The target is a KOW domain-containing protein from Clostridium: MKVGDKIWLRKYIGRSGHIIETTIKSIGRKYITVECLPKKKFYIENLQQKDGCGISDFLIRDIKQYVEREKRRKKVNKLLRFNWKRLNADDLEQILNILSNYKEEN

The starting antibody Fv, with its heavy (H:) and light (L:) chains each numbered sequentially: VH: EVQLVQSGAEVKKPGSSVKVSCKASGGSLRFSEISWVRQAPGQGLEWMGGIVILIRNTNYAQKFQGRVTITADESTSTAYMELSSLRSEDTAVYYCARLSIRPDDDVTSWGQGTLVTVSS VL: NFMLTQPHSVSESPGKTVTISCTRSSGSIRSDDVYWYQQRPGSAPTTVIYRNDQRPSGVPDRFSGSIDSSSNSASLTISGLKTEDEADYYCQSDTDDGTIEVFGGGTKLTVL

Modelled complex:
Amino acid sequence: MKVGDKIWLRKYIGRSGHIIETTIKSIGRKYITVECLPKKKFYIENLQQKDGCGISDFLIRDIKQYVEREKRRKKVNKLLRFNWKRLNADDLEQILNILSNYKEEN
Amino acid sequence: EVQLVQSGAEVKKPGSSVKVSCKASGGSLRFSEISWVRQAPGQGLEWMGGIVILIRNTNYAQKFQGRVTITADESTSTAYMELSSLRSEDTAVYYCARLSIRPDDDVTSWGQGTLVTVSS
Amino acid sequence: NFMLTQPHSVSESPGKTVTISCTRSSGSIRSDDVYWYQQRPGSAPTTVIYRNDQRPSGVPDRFSGSIDSSSNSASLTISGLKTEDEADYYCQSDTDDGTIEVFGGGTKLTVL
Repeated sequence: MKVGDKIWLRKYIGRSGHIIETTIKSIGRKYITVECLPKKKFYIENLQQKDGCGISDFLIRDIKQYVEREKRRKKVNKLLRFNWKRLNADDLEQILNILSNYKEEN
Repeated sequence: EVQLVQSGAEVKKPGSSVKVSCKASGGSLRFSEISWVRQAPGQGLEWMGGIVILIRNTNYAQKFQGRVTITADESTSTAYMELSSLRSEDTAVYYCARLSIRPDDDVTSWGQGTLVTVSS
Repeated sequence: NFMLTQPHSVSESPGKTVTISCTRSSGSIRSDDVYWYQQRPGSAPTTVIYRNDQRPSGVPDRFSGSIDSSSNSASLTISGLKTEDEADYYCQSDTDDGTIEVFGGGTKLTVL
């Protein structure tokens, strides 16, 4: 990772997130800045916005990997947000039996 | 708690080079920024440059650009500062200092200092 | 391209409170975090304040840091002064893009 390298910004405007292609402008001791938002700082270690609260902007190094992970996350979220109260007891029991074979990750 | 141990004192002639080492113990340098700061006798602290180990990014003070080279070897957990074309005004104690690049870890550690004396 | 200006020396009696100022000459003191270092005679510096007002583990709570935007300065305050607090104190902040470290000139604290 060097100054001038291509990088992507995941920027939230309200509830909408946007991916903006940009370049690394500066690399300090702990932070990176990018050309499209030169006054905003991002941690070198995890690419998260400095002093972010709630939904924060972040940088993405590998856009293809990020898109793949988001597709998988959206599928999982669709299952988690499903209206489970509409399922009958037999269907819920089948789902619980499947889930009992998995360990929860923190 | 990363502790920094520096190489021993050196006496150098004008025009030569010196390479000071800074070894981390009790942890890895991987998630560290290492800065080099010198202090001439009776003077304040003067920043020379630094390296972010994870990405090998270096920044140098303009005063030392072209004379100072900062490197690191992760396998030995050691950072190095090399200063070339030494002059008598380069006589100083040279310190390394570590800052974690992790968001929630901001404590800095300082090495014990290395006296470099430049005399004919 | 800015300077951090500190008083050359300060003195105060044991048990009292002293404040050491650190004034930034151009741009905002809030543009990057301020660090404070203590250097006792013959010793390496140690960090007493990071990120403007945070104390490392092992630093007594009588050490505190603050930022004053109106005077464009940072301050180190030491209450309940002890003789072991006699040292040189340096403030430090990075340039706005974070690539250059700027040190203040240092302040010699004498505890009478």

None of these binders was made or assayed, so every structure and binding effect is a prediction.

What happens when H:Asp106, in CDR-H3, goes to Val? The swap is predicted to be tolerated, and the start remains the running best. Asp forms a salt bridge with target Lys30, while Val makes no lasting contact, so this charge pair appears dispensable.

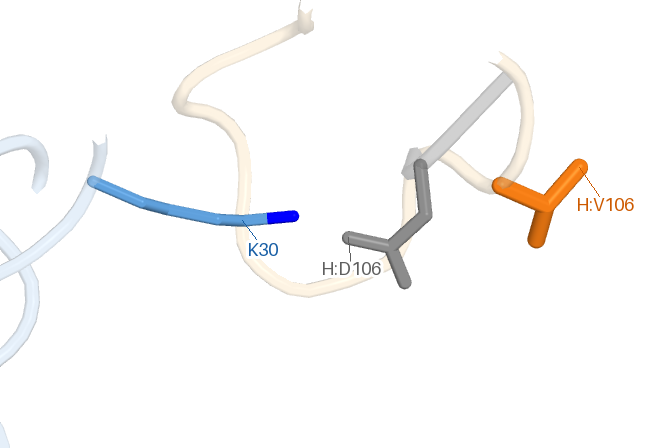
H:Asp106 to Val near target Lys30, with the old side chain gray, the new one orange and the target blue. Dashes in these pictures mark polar contacts in a single prediction; the text goes by what most predictions agree on, which may be fewer bonds.

How does H:Ser100 to Tyr fare in the same loop? It ranks far worse. The serine's backbone hydrogen-bonds to target Lys30, and the variant cannot be placed reliably on the target. A bulky ring may disturb the loop shape that this bond needs.

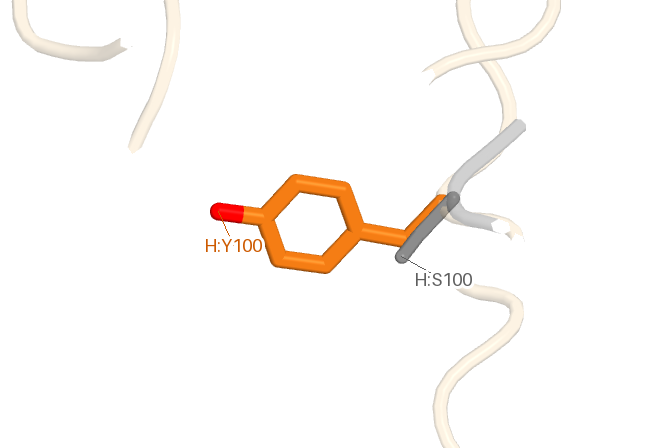
H:Ser100 to Tyr, with no target residue near enough to draw.

What about L:Gly98 to Lys, in CDR-L3? This is predicted to destabilize the complex severely. Glycine just grazes target Gly28 and Arg29, and with Lys no dependable binding mode emerges. There is probably little room for a long, positive side chain beside that arginine.

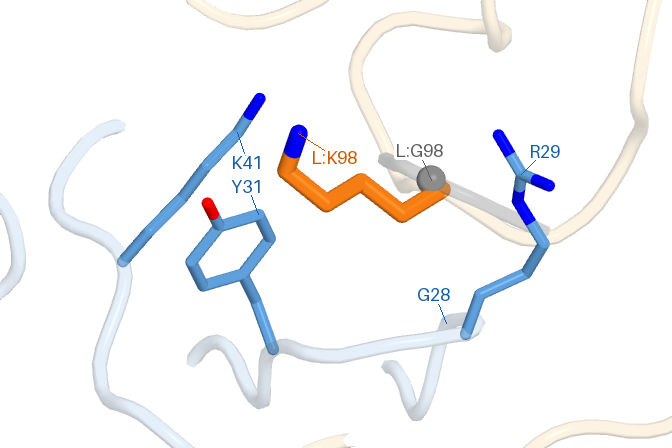
L:Gly98 to Lys, overlaid on the earlier pose, with target Gly28, Arg29, Tyr31 and Lys41.

What comes of pairing H:Ile55 to Leu in CDR-H2 with L:Asp32 to Tyr in CDR-L1? The variant ranks better and becomes the running best. Leu, like Ile, lies against target Met1, Ile27 and Ile44, while Tyr gives up a salt bridge to target Lys41. Elsewhere, target Arg29 gains a salt bridge from H:Glu33 but loses its bonds to L:Gln92 and L:Asp94, and L:Asp33 gains a hydrogen bond to target Tyr31. These mixed changes do not clearly explain the gain, and neither swap can be credited alone.

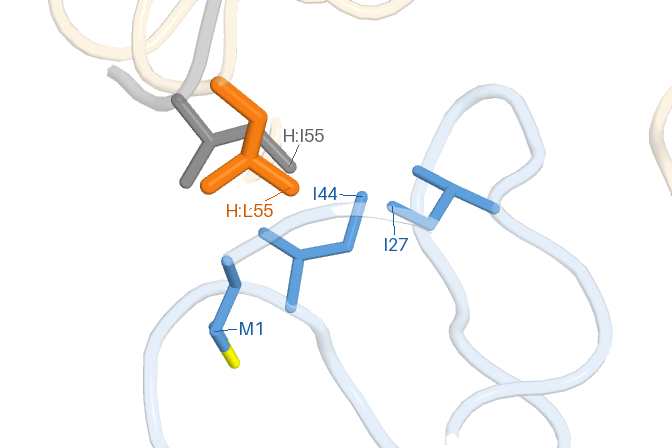
H:Ile55 to Leu with target Met1, Ile27 and Ile44.

Where do H:Asn57 to Leu and H:Pro103 to Ser leave the design? It is a far poorer predicted binder, with no trustworthy pose. In CDR-H2, Asn hydrogen-bonds to the backbone of target Ile27, which a leucine side chain cannot do. In CDR-H3, Pro rests on target Tyr43 and Glu45 and may stiffen the loop. Either loss could be responsible.

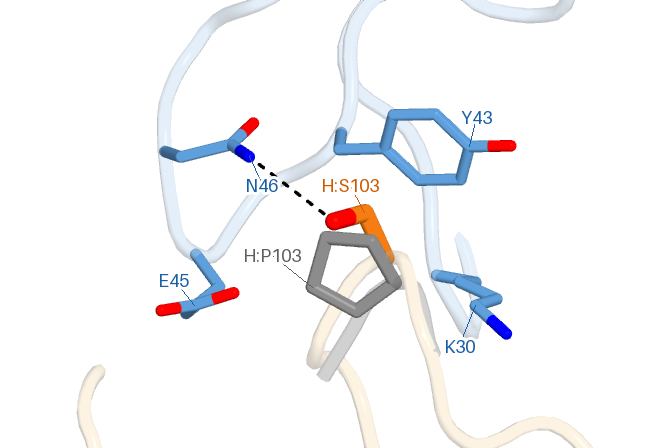
H:Pro103 to Ser with target Lys30, Tyr43, Glu45 and Asn46.

What does L:Asp33 to Ser do in CDR-L1? It is predicted to be highly damaging. Asp hydrogen-bonds to target Tyr31 and pairs with target Lys50, whereas the variant finds no convincing fit. Shorter and uncharged, Ser probably cannot replace those contacts.

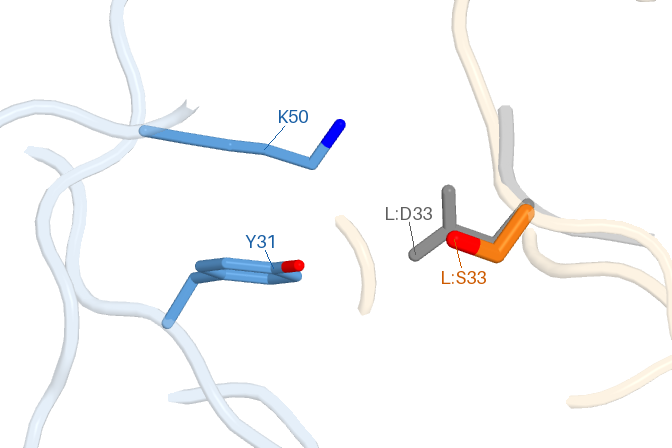
L:Asp33 to Ser, overlaid on the earlier pose, with target Tyr31 and Lys50.

And H:Glu33 to Ser, in CDR-H1? This swap is predicted to stabilize the complex and is carried forward. Ser still touches target Arg29 but trades the salt bridge for a hydrogen bond to its backbone. L:Gln92 and L:Asp94 regain their bonds to that arginine, suggesting that the smaller residue frees it to engage the light chain.

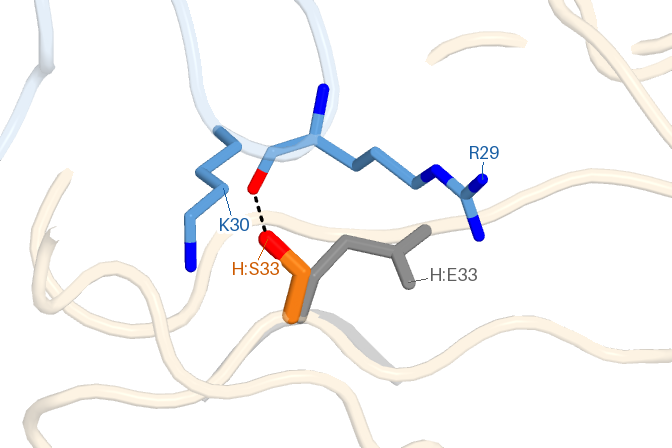
H:Glu33 to Ser with target Arg29 and Lys30.

How do H:Phe31 to Tyr, H:Leu55 to Ile and H:Thr108 to Val do together? The variant is a better predicted binder and takes over as the running best. In CDR-H1, Tyr settles against target Glu45, which Phe only brushed. The restored Ile keeps target Met1 and Ile27 but not Ile44, and Val in CDR-H3 just reaches target Arg29, where Thr had no steady contact. L:Tyr32 now meets target Tyr31, while L:Asp33 loses its salt bridge to target Lys50, so that bridge seems inessential here. No single swap is isolated as the cause.

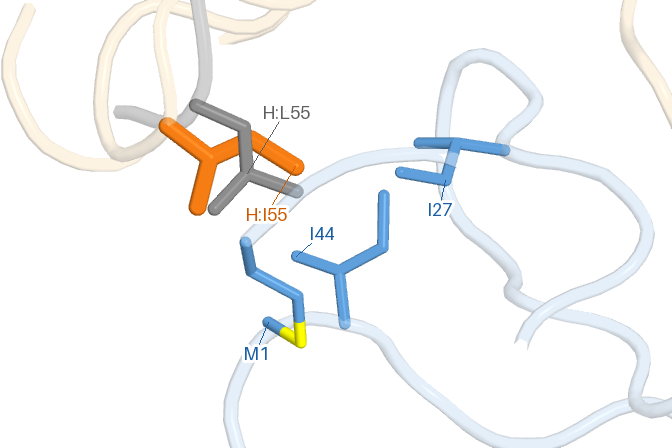
H:Leu55 to Ile with target Met1, Ile27 and Ile44.

What follows from H:Ile101 to Asn, H:Pro103 to Leu and L:Tyr32 to Trp? The combination ranks far worse. In CDR-H3, Asn exchanges packing against target Glu45 for a hydrogen bond to the backbone of target Arg29. Leu keeps proline's partners and adds target Asn46, while Trp holds target Tyr31 but loses Lys41. H:Val52 also leaves target Arg29. With gains as well as losses, the contacts do not account for so large a drop.

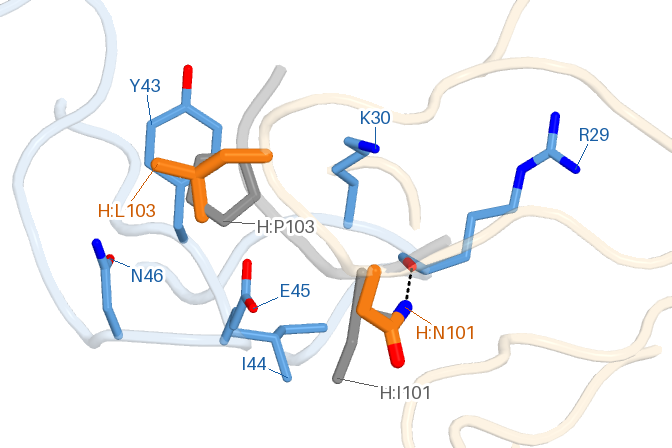
H:Pro103 to Leu and H:Ile101 to Asn with target Arg29, Lys30 and Tyr43 through Asn46.

What if H:Pro103 to Glu accompanies two CDR-L3 swaps, L:Asp96 to Glu and L:Asp97 to Arg? The set is predicted to be very damaging. H:Glu103 keeps target Tyr43 but loses Glu45, perhaps through repulsion between like charges. L:Glu96 drops a backbone hydrogen bond to target Lys41, and L:Arg97 replaces packing against target Ser26 with a backbone hydrogen bond. The bond from H:Asn57 to target Ile27 also goes, so the blame may be shared.

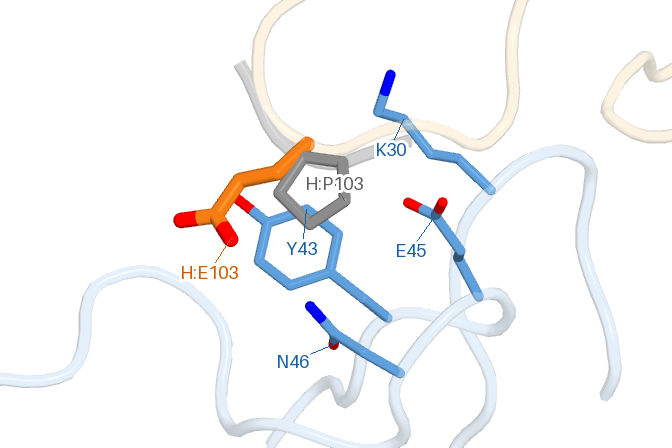
H:Pro103 to Glu with target Lys30, Tyr43, Glu45 and Asn46.

How does the design respond to H:Pro103 to Asn, L:Asp94 to Gly and L:Thr99 to Ser? It ranks worse. Asn touches target Tyr43 but not Glu45. In CDR-L3, Gly removes a salt bridge to target Arg29, and Ser, like Thr, only skims the target. L:Tyr32 gives up its packing for a hydrogen bond to that arginine, which apparently does not compensate.

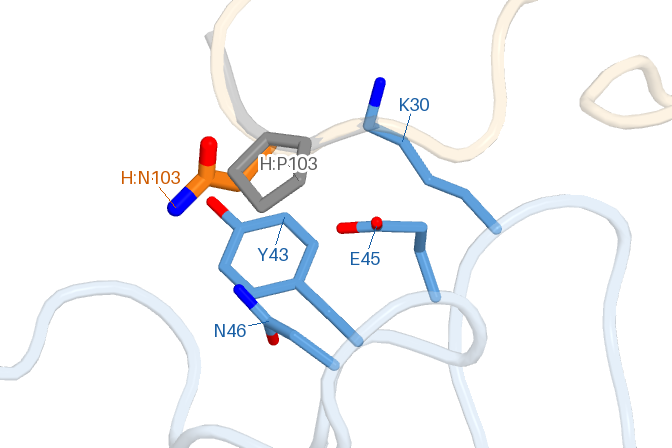
H:Pro103 to Asn with target Lys30, Tyr43, Glu45 and Asn46.

What is the effect of H:Asp105 to Ser, H:Val108 to Ile and L:Arg30 to Gly? The variant ranks about level, so the running best stands. In CDR-H3, position 105 bonds to target Lys30 through its backbone, which Ser can also do, and Ile grazes target Arg29 as Val does. The CDR-L1 position has no steady contact either way.

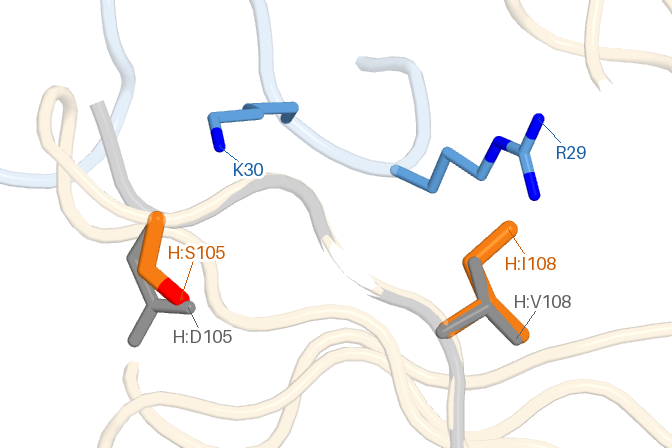
H:Asp105 to Ser and H:Val108 to Ile with target Arg29 and Lys30.

How does H:Asn59 to Ile, in CDR-H2, compare? It is predicted to destabilize the complex. Ile cannot replace asparagine's hydrogen bond to the backbone of target Ile27, and H:Asn57 loses its own bond there too. This edge of a target strand seems to favor polar partners.

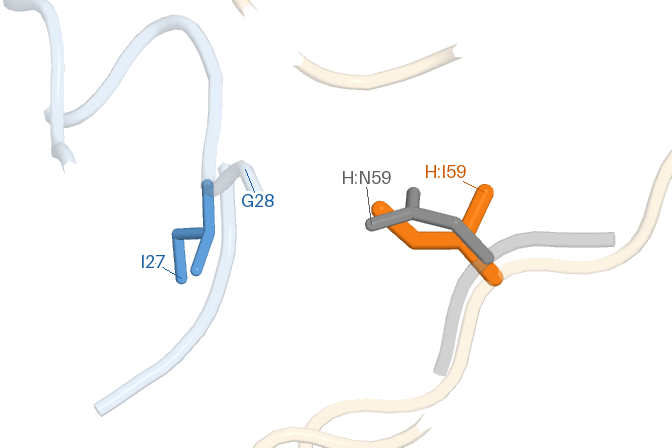
H:Asn59 to Ile with target Ile27 and Gly28.

What results from H:Ile101 to Gly with L:Asp33 to Ile? The pair ranks far worse and yields no reliable pose. Gly removes the side chain lying against target Glu45 and may loosen CDR-H3. Ile puts a nonpolar group where Asp lightly touches target Tyr31 and Lys50. The two effects cannot be separated.

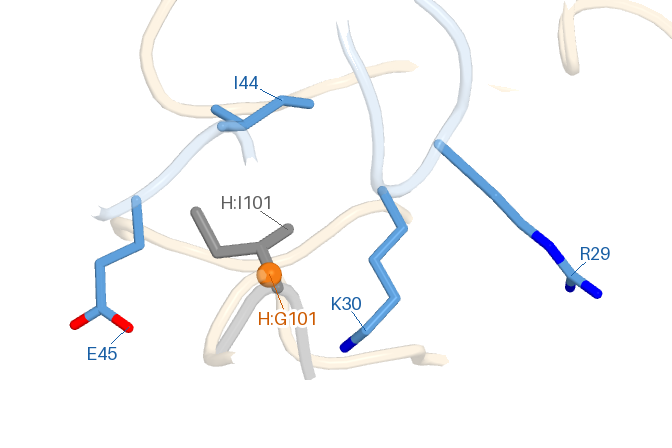
H:Ile101 to Gly with target Arg29, Lys30, Ile44 and Glu45.

And what of H:Ile101 to Ser, L:Asp33 to Trp and L:Gln92 to Asp? This variant is a poorer predicted binder. Trp hydrogen-bonds to target Tyr31 and leans on Lys50, and Asp in CDR-L3 turns a hydrogen bond with target Arg29 into a salt bridge. However, Ser scarcely reaches target Glu45, and H:Val52, H:Asn57 and L:Asp97 each lose an interaction. Those losses plausibly outweigh the gains.

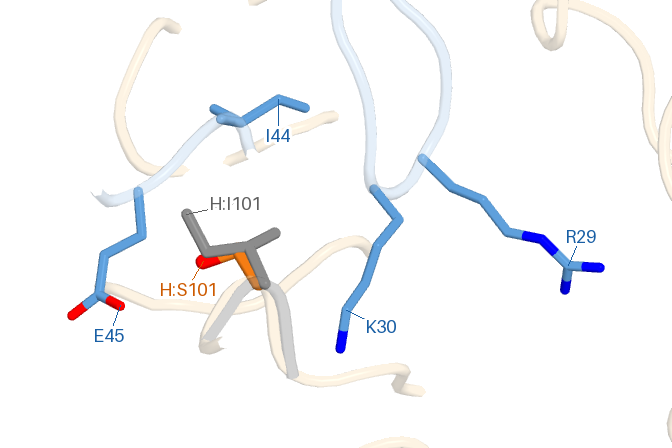
H:Ile101 to Ser with target Arg29, Lys30, Ile44 and Glu45.

The best design overall carries H:Phe31 to Tyr, H:Glu33 to Ser, H:Thr108 to Val and L:Asp32 to Tyr. It ranks far better than the start, and its interface is predicted with moderate confidence.

Its sequence: VH: EVQLVQSGAEVKKPGSSVKVSCKASGGSLRYSSISWVRQAPGQGLEWMGGIVILIRNTNYAQKFQGRVTITADESTSTAYMELSSLRSEDTAVYYCARLSIRPDDDVVSWGQGTLVTVSS VL: NFMLTQPHSVSESPGKTVTISCTRSSGSIRSYDVYWYQQRPGSAPTTVIYRNDQRPSGVPDRFSGSIDSSSNSASLTISGLKTEDEADYYCQSDTDDGTIEVFGGGTKLTVL

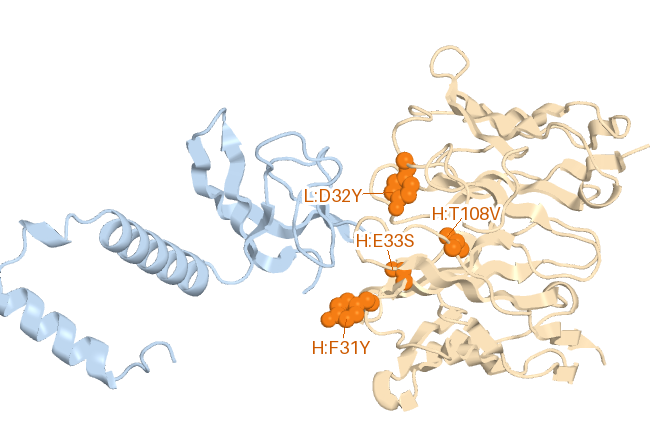
The final complex, with the target pale blue, the binder pale orange and side chains that differ from the start as orange spheres.

The predictions favor a binder that surrounds target Arg29, with small, polar H:Ser33 at its backbone and L:Gln92, L:Asp94 and L:Glu101 as polar and acidic partners. Target Lys30 is held mainly by the CDR-H3 backbone, and its salt bridge appears optional. Target Ile27 suits hydrogen-bonding H:Asn57 and H:Asn59, with an aliphatic side chain at H:55. On the weaker evidence of combined swaps, the predictions also favor H:Tyr31, H:Ile101 and H:Pro103 against the target's Tyr43 and Glu45 patch, and L:Tyr32 against target Tyr31 and Lys41. They argue against large side chains at H:Ser100 or L:Gly98, a nonpolar one at H:Asn59, and replacing L:Asp33, H:Ile101 or H:Pro103.